Q: What is the target?

A: It is a putative conserved secreted protein from an unclassified Synechococcus, possibly just one domain. The site combines a helix near the C-terminus, the loop after it and a strand.

Q: The binder is a nanobody, and both chains are numbered sequentially.

Target: MGSSPALARPWLYLSSFSHGGTGEACLRDARIALADFGFTRDVETSRFDSQEGGHVEALLSNAPVRAKIECDPKLGVTSLAVTGLNNDLTYDKYSDLFDAEW

Starting nanobody: DVQLVESGGGVVQPGGSLRLSCVASGYTDGLQYLGWYRQAPGKEREKVAHIMFVTLTKYADSAKGRFTISRDESKNTVYLQMNSLRPEDTAAYYCRAIYGINRARYWGQGTLVTVSS

How should I read the results?

A: The structures are models, so every effect on binding is a prediction, not a measurement.

Q: Binder Ile101, in CDR3, touches target Phe17 and pairs backbones with Ser18. What does Ile101Val do?

A: It is predicted to be neutral, so the parent sequence stays. Valine loses Phe17 but keeps the pairing, suggesting the backbone matters more here.

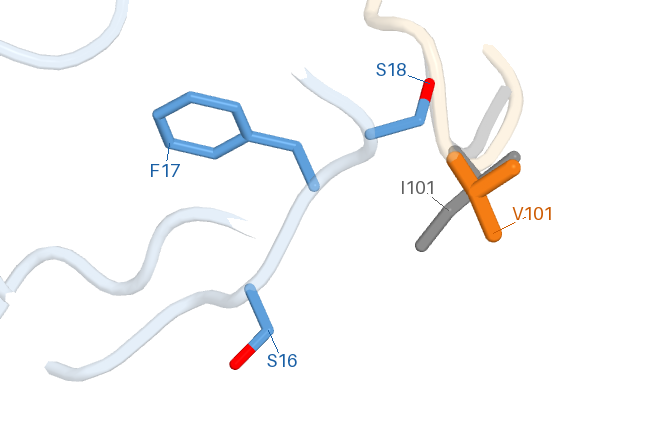
Ile101Val near target Phe17 and Ser18, with the old side chain gray, the new orange and target residues blue. Only one of the repeated predictions is pictured each time, with dashes for its possible hydrogen bonds; the discussion ignores those that don't recur across predictions.

Q: And His50Ile+Arg96Lys+Arg103Ile? Binder His50 hydrogen-bonds to target Tyr91 and Ser95, Arg96 salt-bridges Asp99, and Arg103 meets Phe17 and Phe98.

A: This design is predicted to bind worse, with no reliable pose. The isoleucines cannot make side-chain hydrogen bonds, a possible cause, but no mutation is isolated.

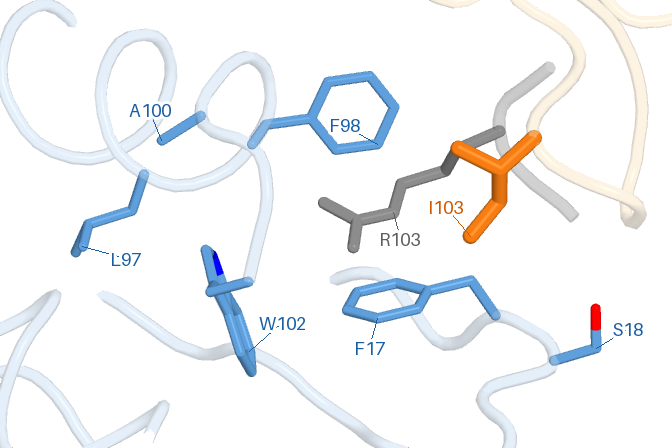
Arg103Ile overlaid on the parent pose, near target Phe17, Phe98 and Trp102.

Q: What about Thr57Asp, where CDR2 only grazes target Tyr91?

A: The calculation disfavors it, and the pose becomes uncertain. So slight a contact does not explain the result.

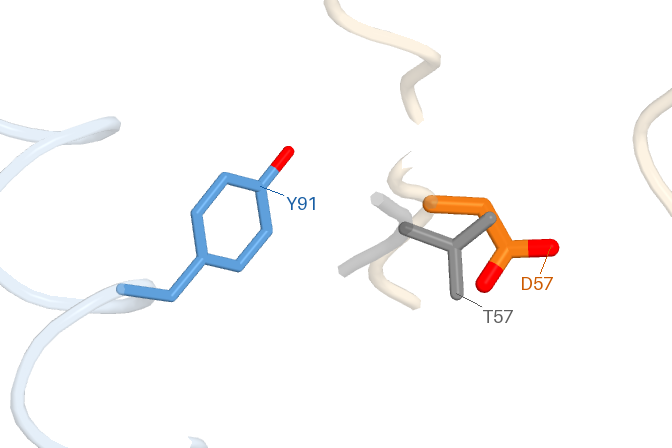
Thr57Asp beside target Tyr91.

Q: Binder Leu56 rests on target Tyr91, Lys58 meets Asp92 and Asp96, and Ile101 touches the strand. How does Leu56Ser+Lys58Val+Ile101Val fare?

A: It is computed to be unfavorable and lacks a dependable pose. Ile101Val alone is neutral, so the lost hydrophobic cover or positive charge in CDR2 is the likelier cause.

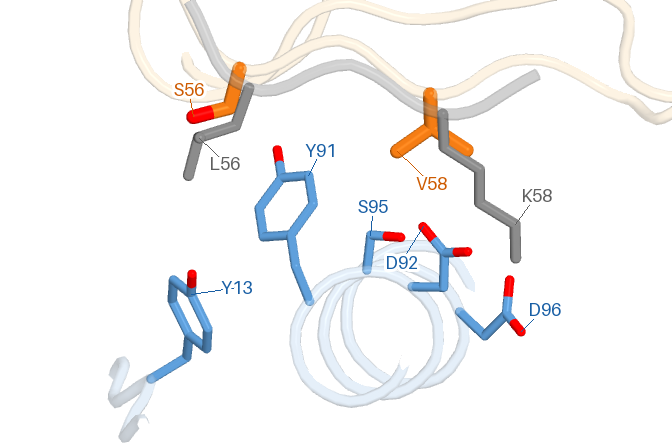
Leu56Ser and Lys58Val near target Tyr91, Asp92 and Asp96.

Q: Arg105 in CDR3 hydrogen-bonds to the target backbone from Phe98 to Ala100 and touches Glu101. What happens with Arg105Phe?

A: The mutation is predicted to be beneficial and joins the parent sequence. The ring lies against target Asp99, Ala100 and Glu101. That packing may outweigh the lost hydrogen bonds and the loss of Arg96's salt bridge.

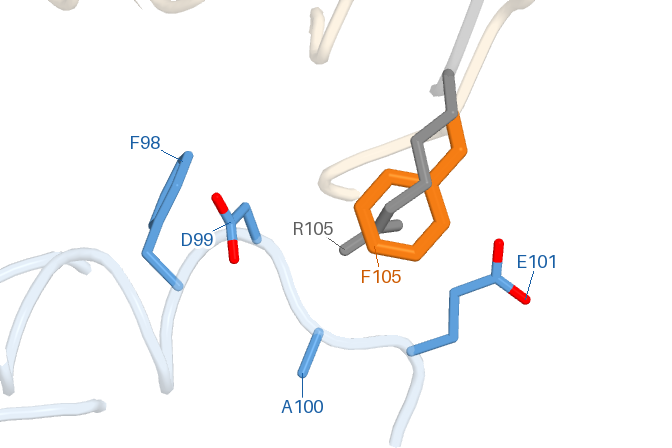
Arg105Phe near target Asp99, Ala100 and Glu101.

Q: In CDR1, Gln32 brushes target Phe98, while Tyr33 touches Phe98 and hydrogen-bonds to Asp99. What of Gln32Val+Tyr33Met?

A: The calculation favors the pair, and both carry forward. Val32 contacts Phe98, Met33 spans Ser95, Phe98 and Asp99, and Arg96 regains its bridge to Asp99. Nonpolar side chains plausibly suit Phe98's ring, though their contributions cannot be separated.

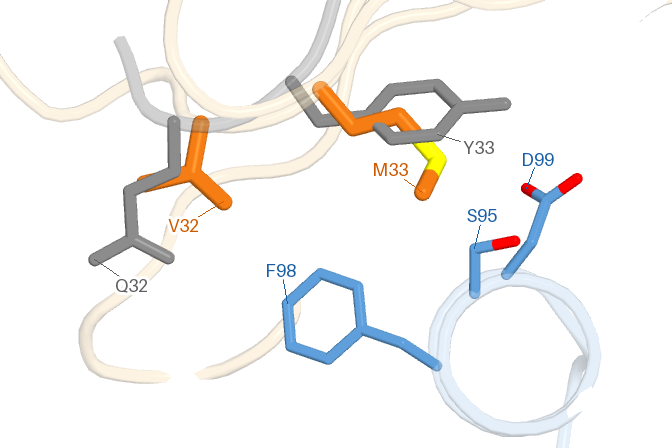
Gln32Val and Tyr33Met near target Ser95, Phe98 and Asp99.

Q: Binder Phe53 skims target Tyr94, Lys58 touches Asp92 and salt-bridges Asp96, and Ile101 pairs with Ser18. And Phe53Tyr+Lys58Arg+Ile101Val?

A: Predicted to bind better, this becomes the parent sequence. Arg58 bridges both aspartates, Tyr53 remains peripheral, and Val101 adds backbone bonding to Ser18. Arginine's broad charged group may help, but it is not tested alone.

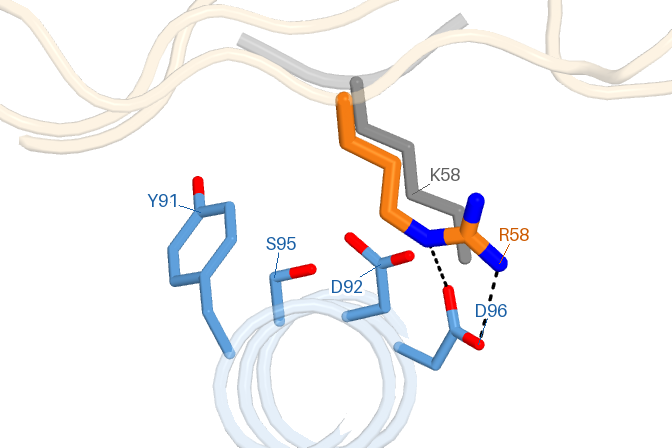
Lys58Arg near target Asp92 and Asp96.

Q: Consider Leu56Pro+Thr57Ile+Val101Phe. Leu56 contacts target Tyr91 by side chain and backbone, Thr57 grazes it, and Val101 pairs with Ser18.

A: It is predicted to be strongly deleterious, so the parent sequence stands. Phe101 keeps the pairing, but CDR2 loosens at Tyr91 and Arg58 loses Asp96. Proline lacks an amide hydrogen and restricts the backbone, making it a plausible suspect.

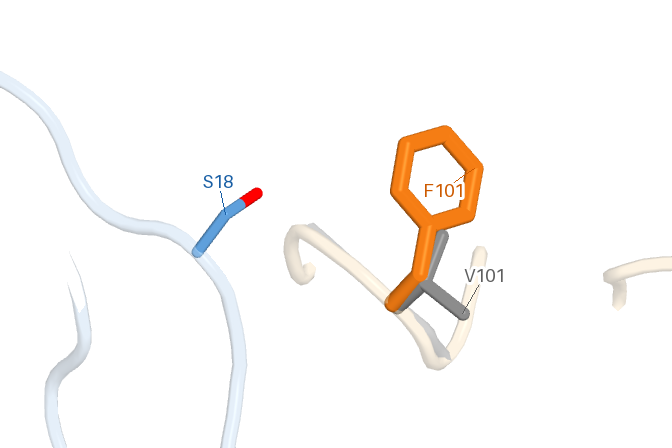
Val101Phe beside target Ser18.

Q: Binder Tyr53 skims target Tyr94, and Gly100 lies lightly against Ser16, Phe17 and Phe98. What does Tyr53Arg+Gly100Arg do?

A: The calculation disfavors it. Arg100 gains contact with Phe17 and backbone bonds to Ser18, while Arg53 has no lasting partner and Val101's bonding thins. Perhaps CDR3 needs glycine's flexibility, but either mutation could be responsible.

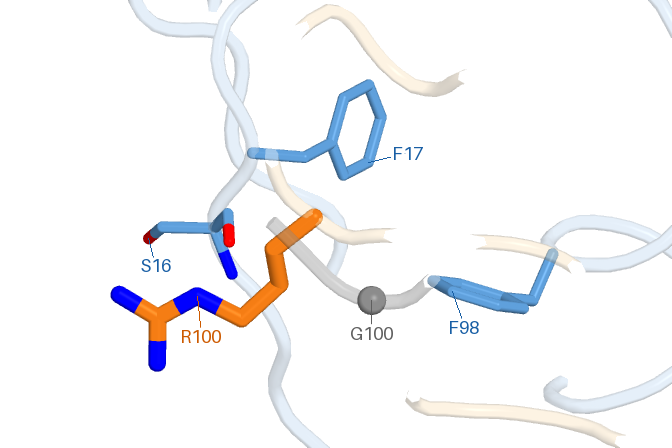
Gly100Arg near target Ser16, Phe17 and Phe98.

Q: What about Asp29Ser, at a CDR1 position without a persistent target contact?

A: It is computed to be neutral and is not kept. Serine also stays clear of the target, probably explaining the indifference.

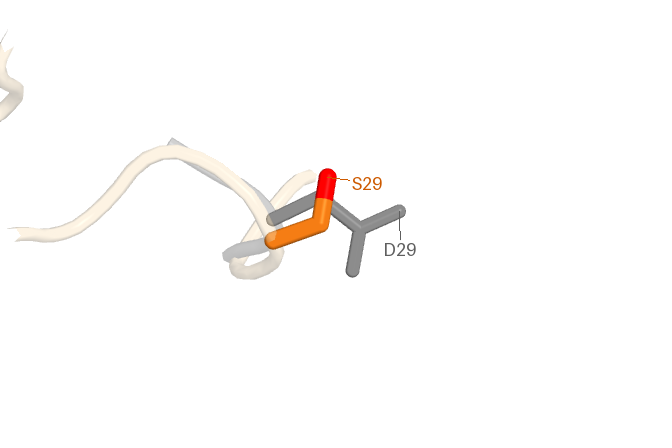
Asp29Ser, with no target residue close enough to draw.

Q: Binder Arg58 bridges target Asp92 and Asp96, and Phe105 touches Glu101. How does Arg58Ser+Phe105Ile fare?

A: Binding is predicted to be worse. Ile105 still touches Glu101, but Ser58 only hydrogen-bonds to Asp92, and binder Lys47 loses its bridge to Asp99. Weaker charge pairing is a likely contributor.

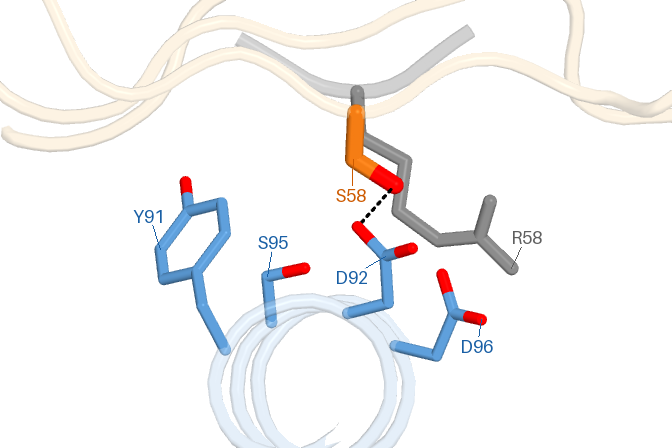
Arg58Ser near target Asp92 and Asp96.

Q: Binder Arg103 now lies against target Phe17, Phe98 and Trp102 and hydrogen-bonds to nearby backbone. And Arg103Ser?

A: This is computed to be highly unfavorable, and no convincing pose remains. Serine is presumably too short to reach either the rings or the backbone carbonyls.

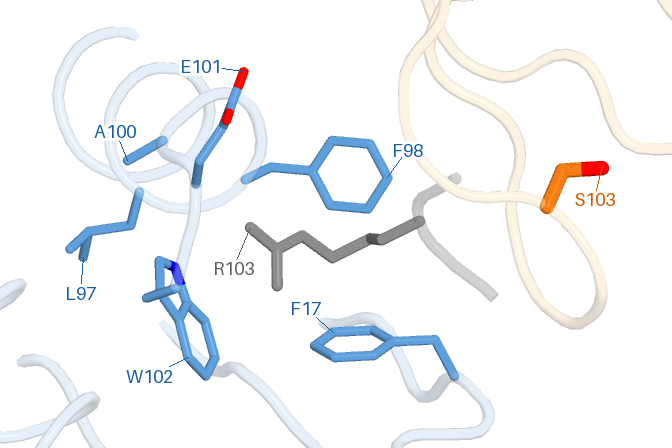
Arg103Ser overlaid on the parent pose, near target Phe17, Phe98 and Trp102.

Q: What of Val32Lys+Arg103Tyr+Phe105Tyr? Val32 touches target Phe98, Arg103 the aromatic cluster, and Phe105 Glu101.

A: It is predicted to bind far worse, without a trustworthy pose. Tyrosine probably cannot reproduce arginine's hydrogen bonding, and a charge beside Phe98 may add to the cost.

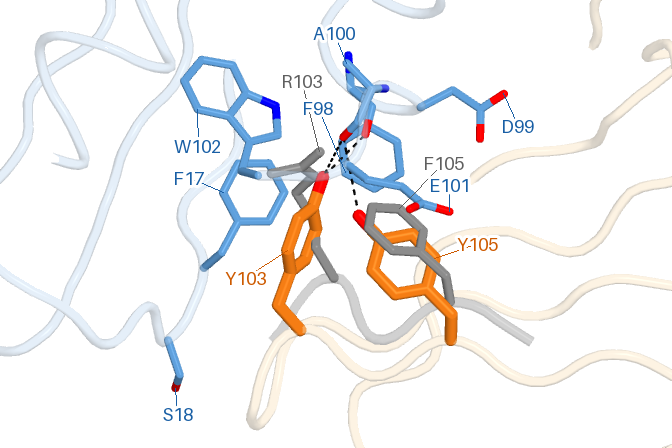
Arg103Tyr and Phe105Tyr near target Phe17, Phe98, Glu101 and Trp102.

Q: And Tyr53Arg+Arg103Met, changing the light contact with target Tyr94 and the residue among the rings?

A: The calculation strongly disfavors it, and the pose is again unresolved. Methionine is long but lacks hydrogen-bond donors, suggesting packing alone is insufficient, though Arg53 may share the blame.

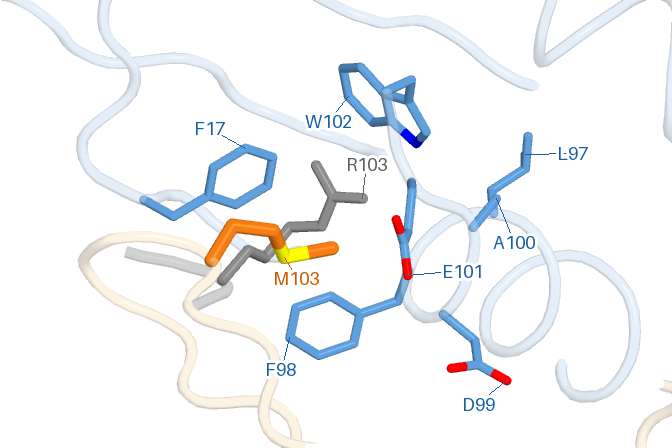
Arg103Met overlaid on the parent pose, near target Phe17, Phe98 and Trp102.

Q: Tyr99 in the binder's CDR3 makes no lasting target contact. What does Tyr99Ser do?

A: It is predicted to be beneficial and enters the parent sequence. Ser99 only brushes target Phe98, but Arg103 gains a hydrogen bond to Leu97's backbone and Phe105 reaches Ala100. Removing the ring may let CDR3 settle differently.

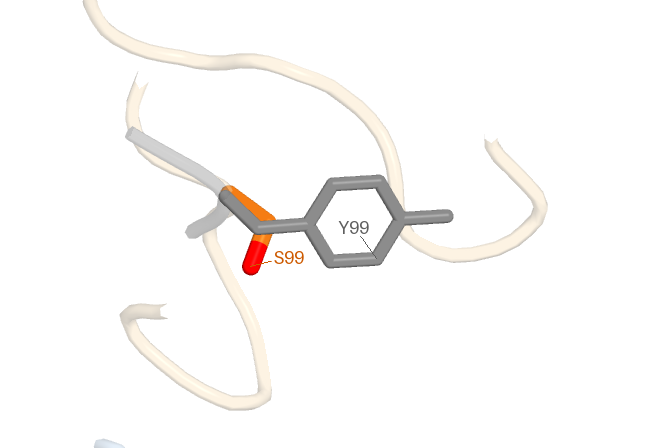
Tyr99Ser, with no target residue close enough to draw.

Q: What about Thr57Gly, at the binder position grazing target Tyr91?

A: It is predicted to be strongly deleterious and is dropped. Gly57 has no stable contact, and both His50 and Leu56 lose Tyr91. Threonine may hold CDR2 in shape, which would also fit the aspartate and isoleucine designs.

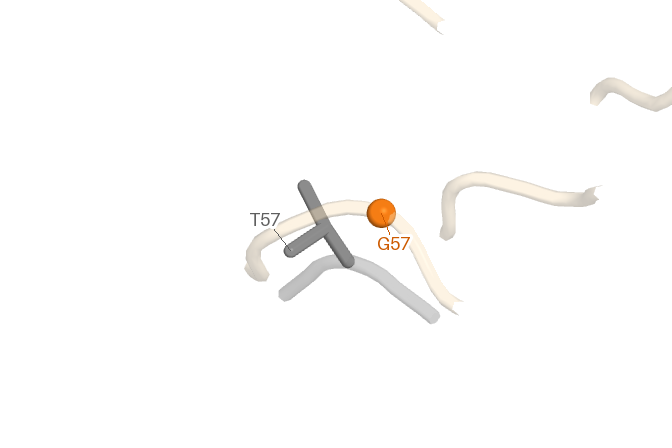
Thr57Gly, with no target residue close enough to draw.

Q: Which design is best overall?

A: It carries Gln32Val+Tyr33Met+Phe53Tyr+Lys58Arg+Tyr99Ser+Ile101Val+Arg105Phe and is predicted to bind far better than the start, with a confidently modeled interface.

Final nanobody: DVQLVESGGGVVQPGGSLRLSCVASGYTDGLVMLGWYRQAPGKEREKVAHIMYVTLTRYADSAKGRFTISRDESKNTVYLQMNSLRPEDTAAYYCRAISGVNRAFYWGQGTLVTVSS

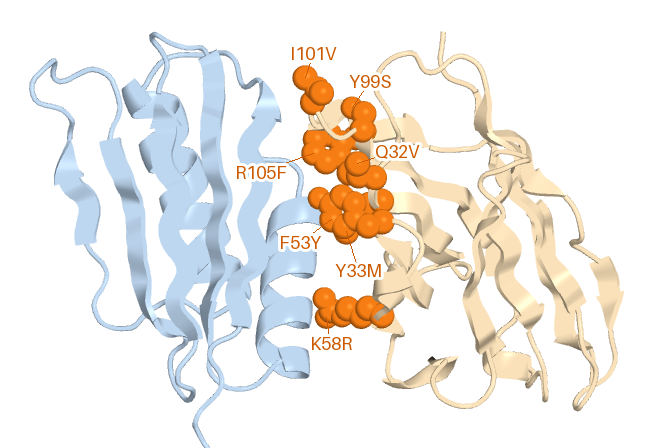
The final complex, with the target pale blue, the binder pale orange and mutated side chains as orange spheres.

Q: So what does this target want from a binder?

A: The predictions favor nonpolar cover for the helix's aromatic residues: binder Val32, Met33 and Ile98 around target Phe98, and Met52 and Leu56 at Tyr91. They favor positive partners for its aspartates, with Arg58 at Asp92 and Asp96, and Lys47 and Arg96 at Asp99. Hydrogen bonds from binder Tyr37 to Asp99 and His50 to Tyr91 complete this face.

In CDR3, they favor Arg103, which combines aromatic packing with hydrogen bonds to the target backbone, along with phenylalanine at 105 and serine at 99. Binder position 101 pairs backbones with target Ser18 and accepts isoleucine or valine.

The calculations argue against replacing Arg103 or Thr57, even though the threonine hardly meets the target. Less certainly, because these mutations come in combinations, they disfavor removing the charge at 58, serine or proline at 56, and arginine at 53.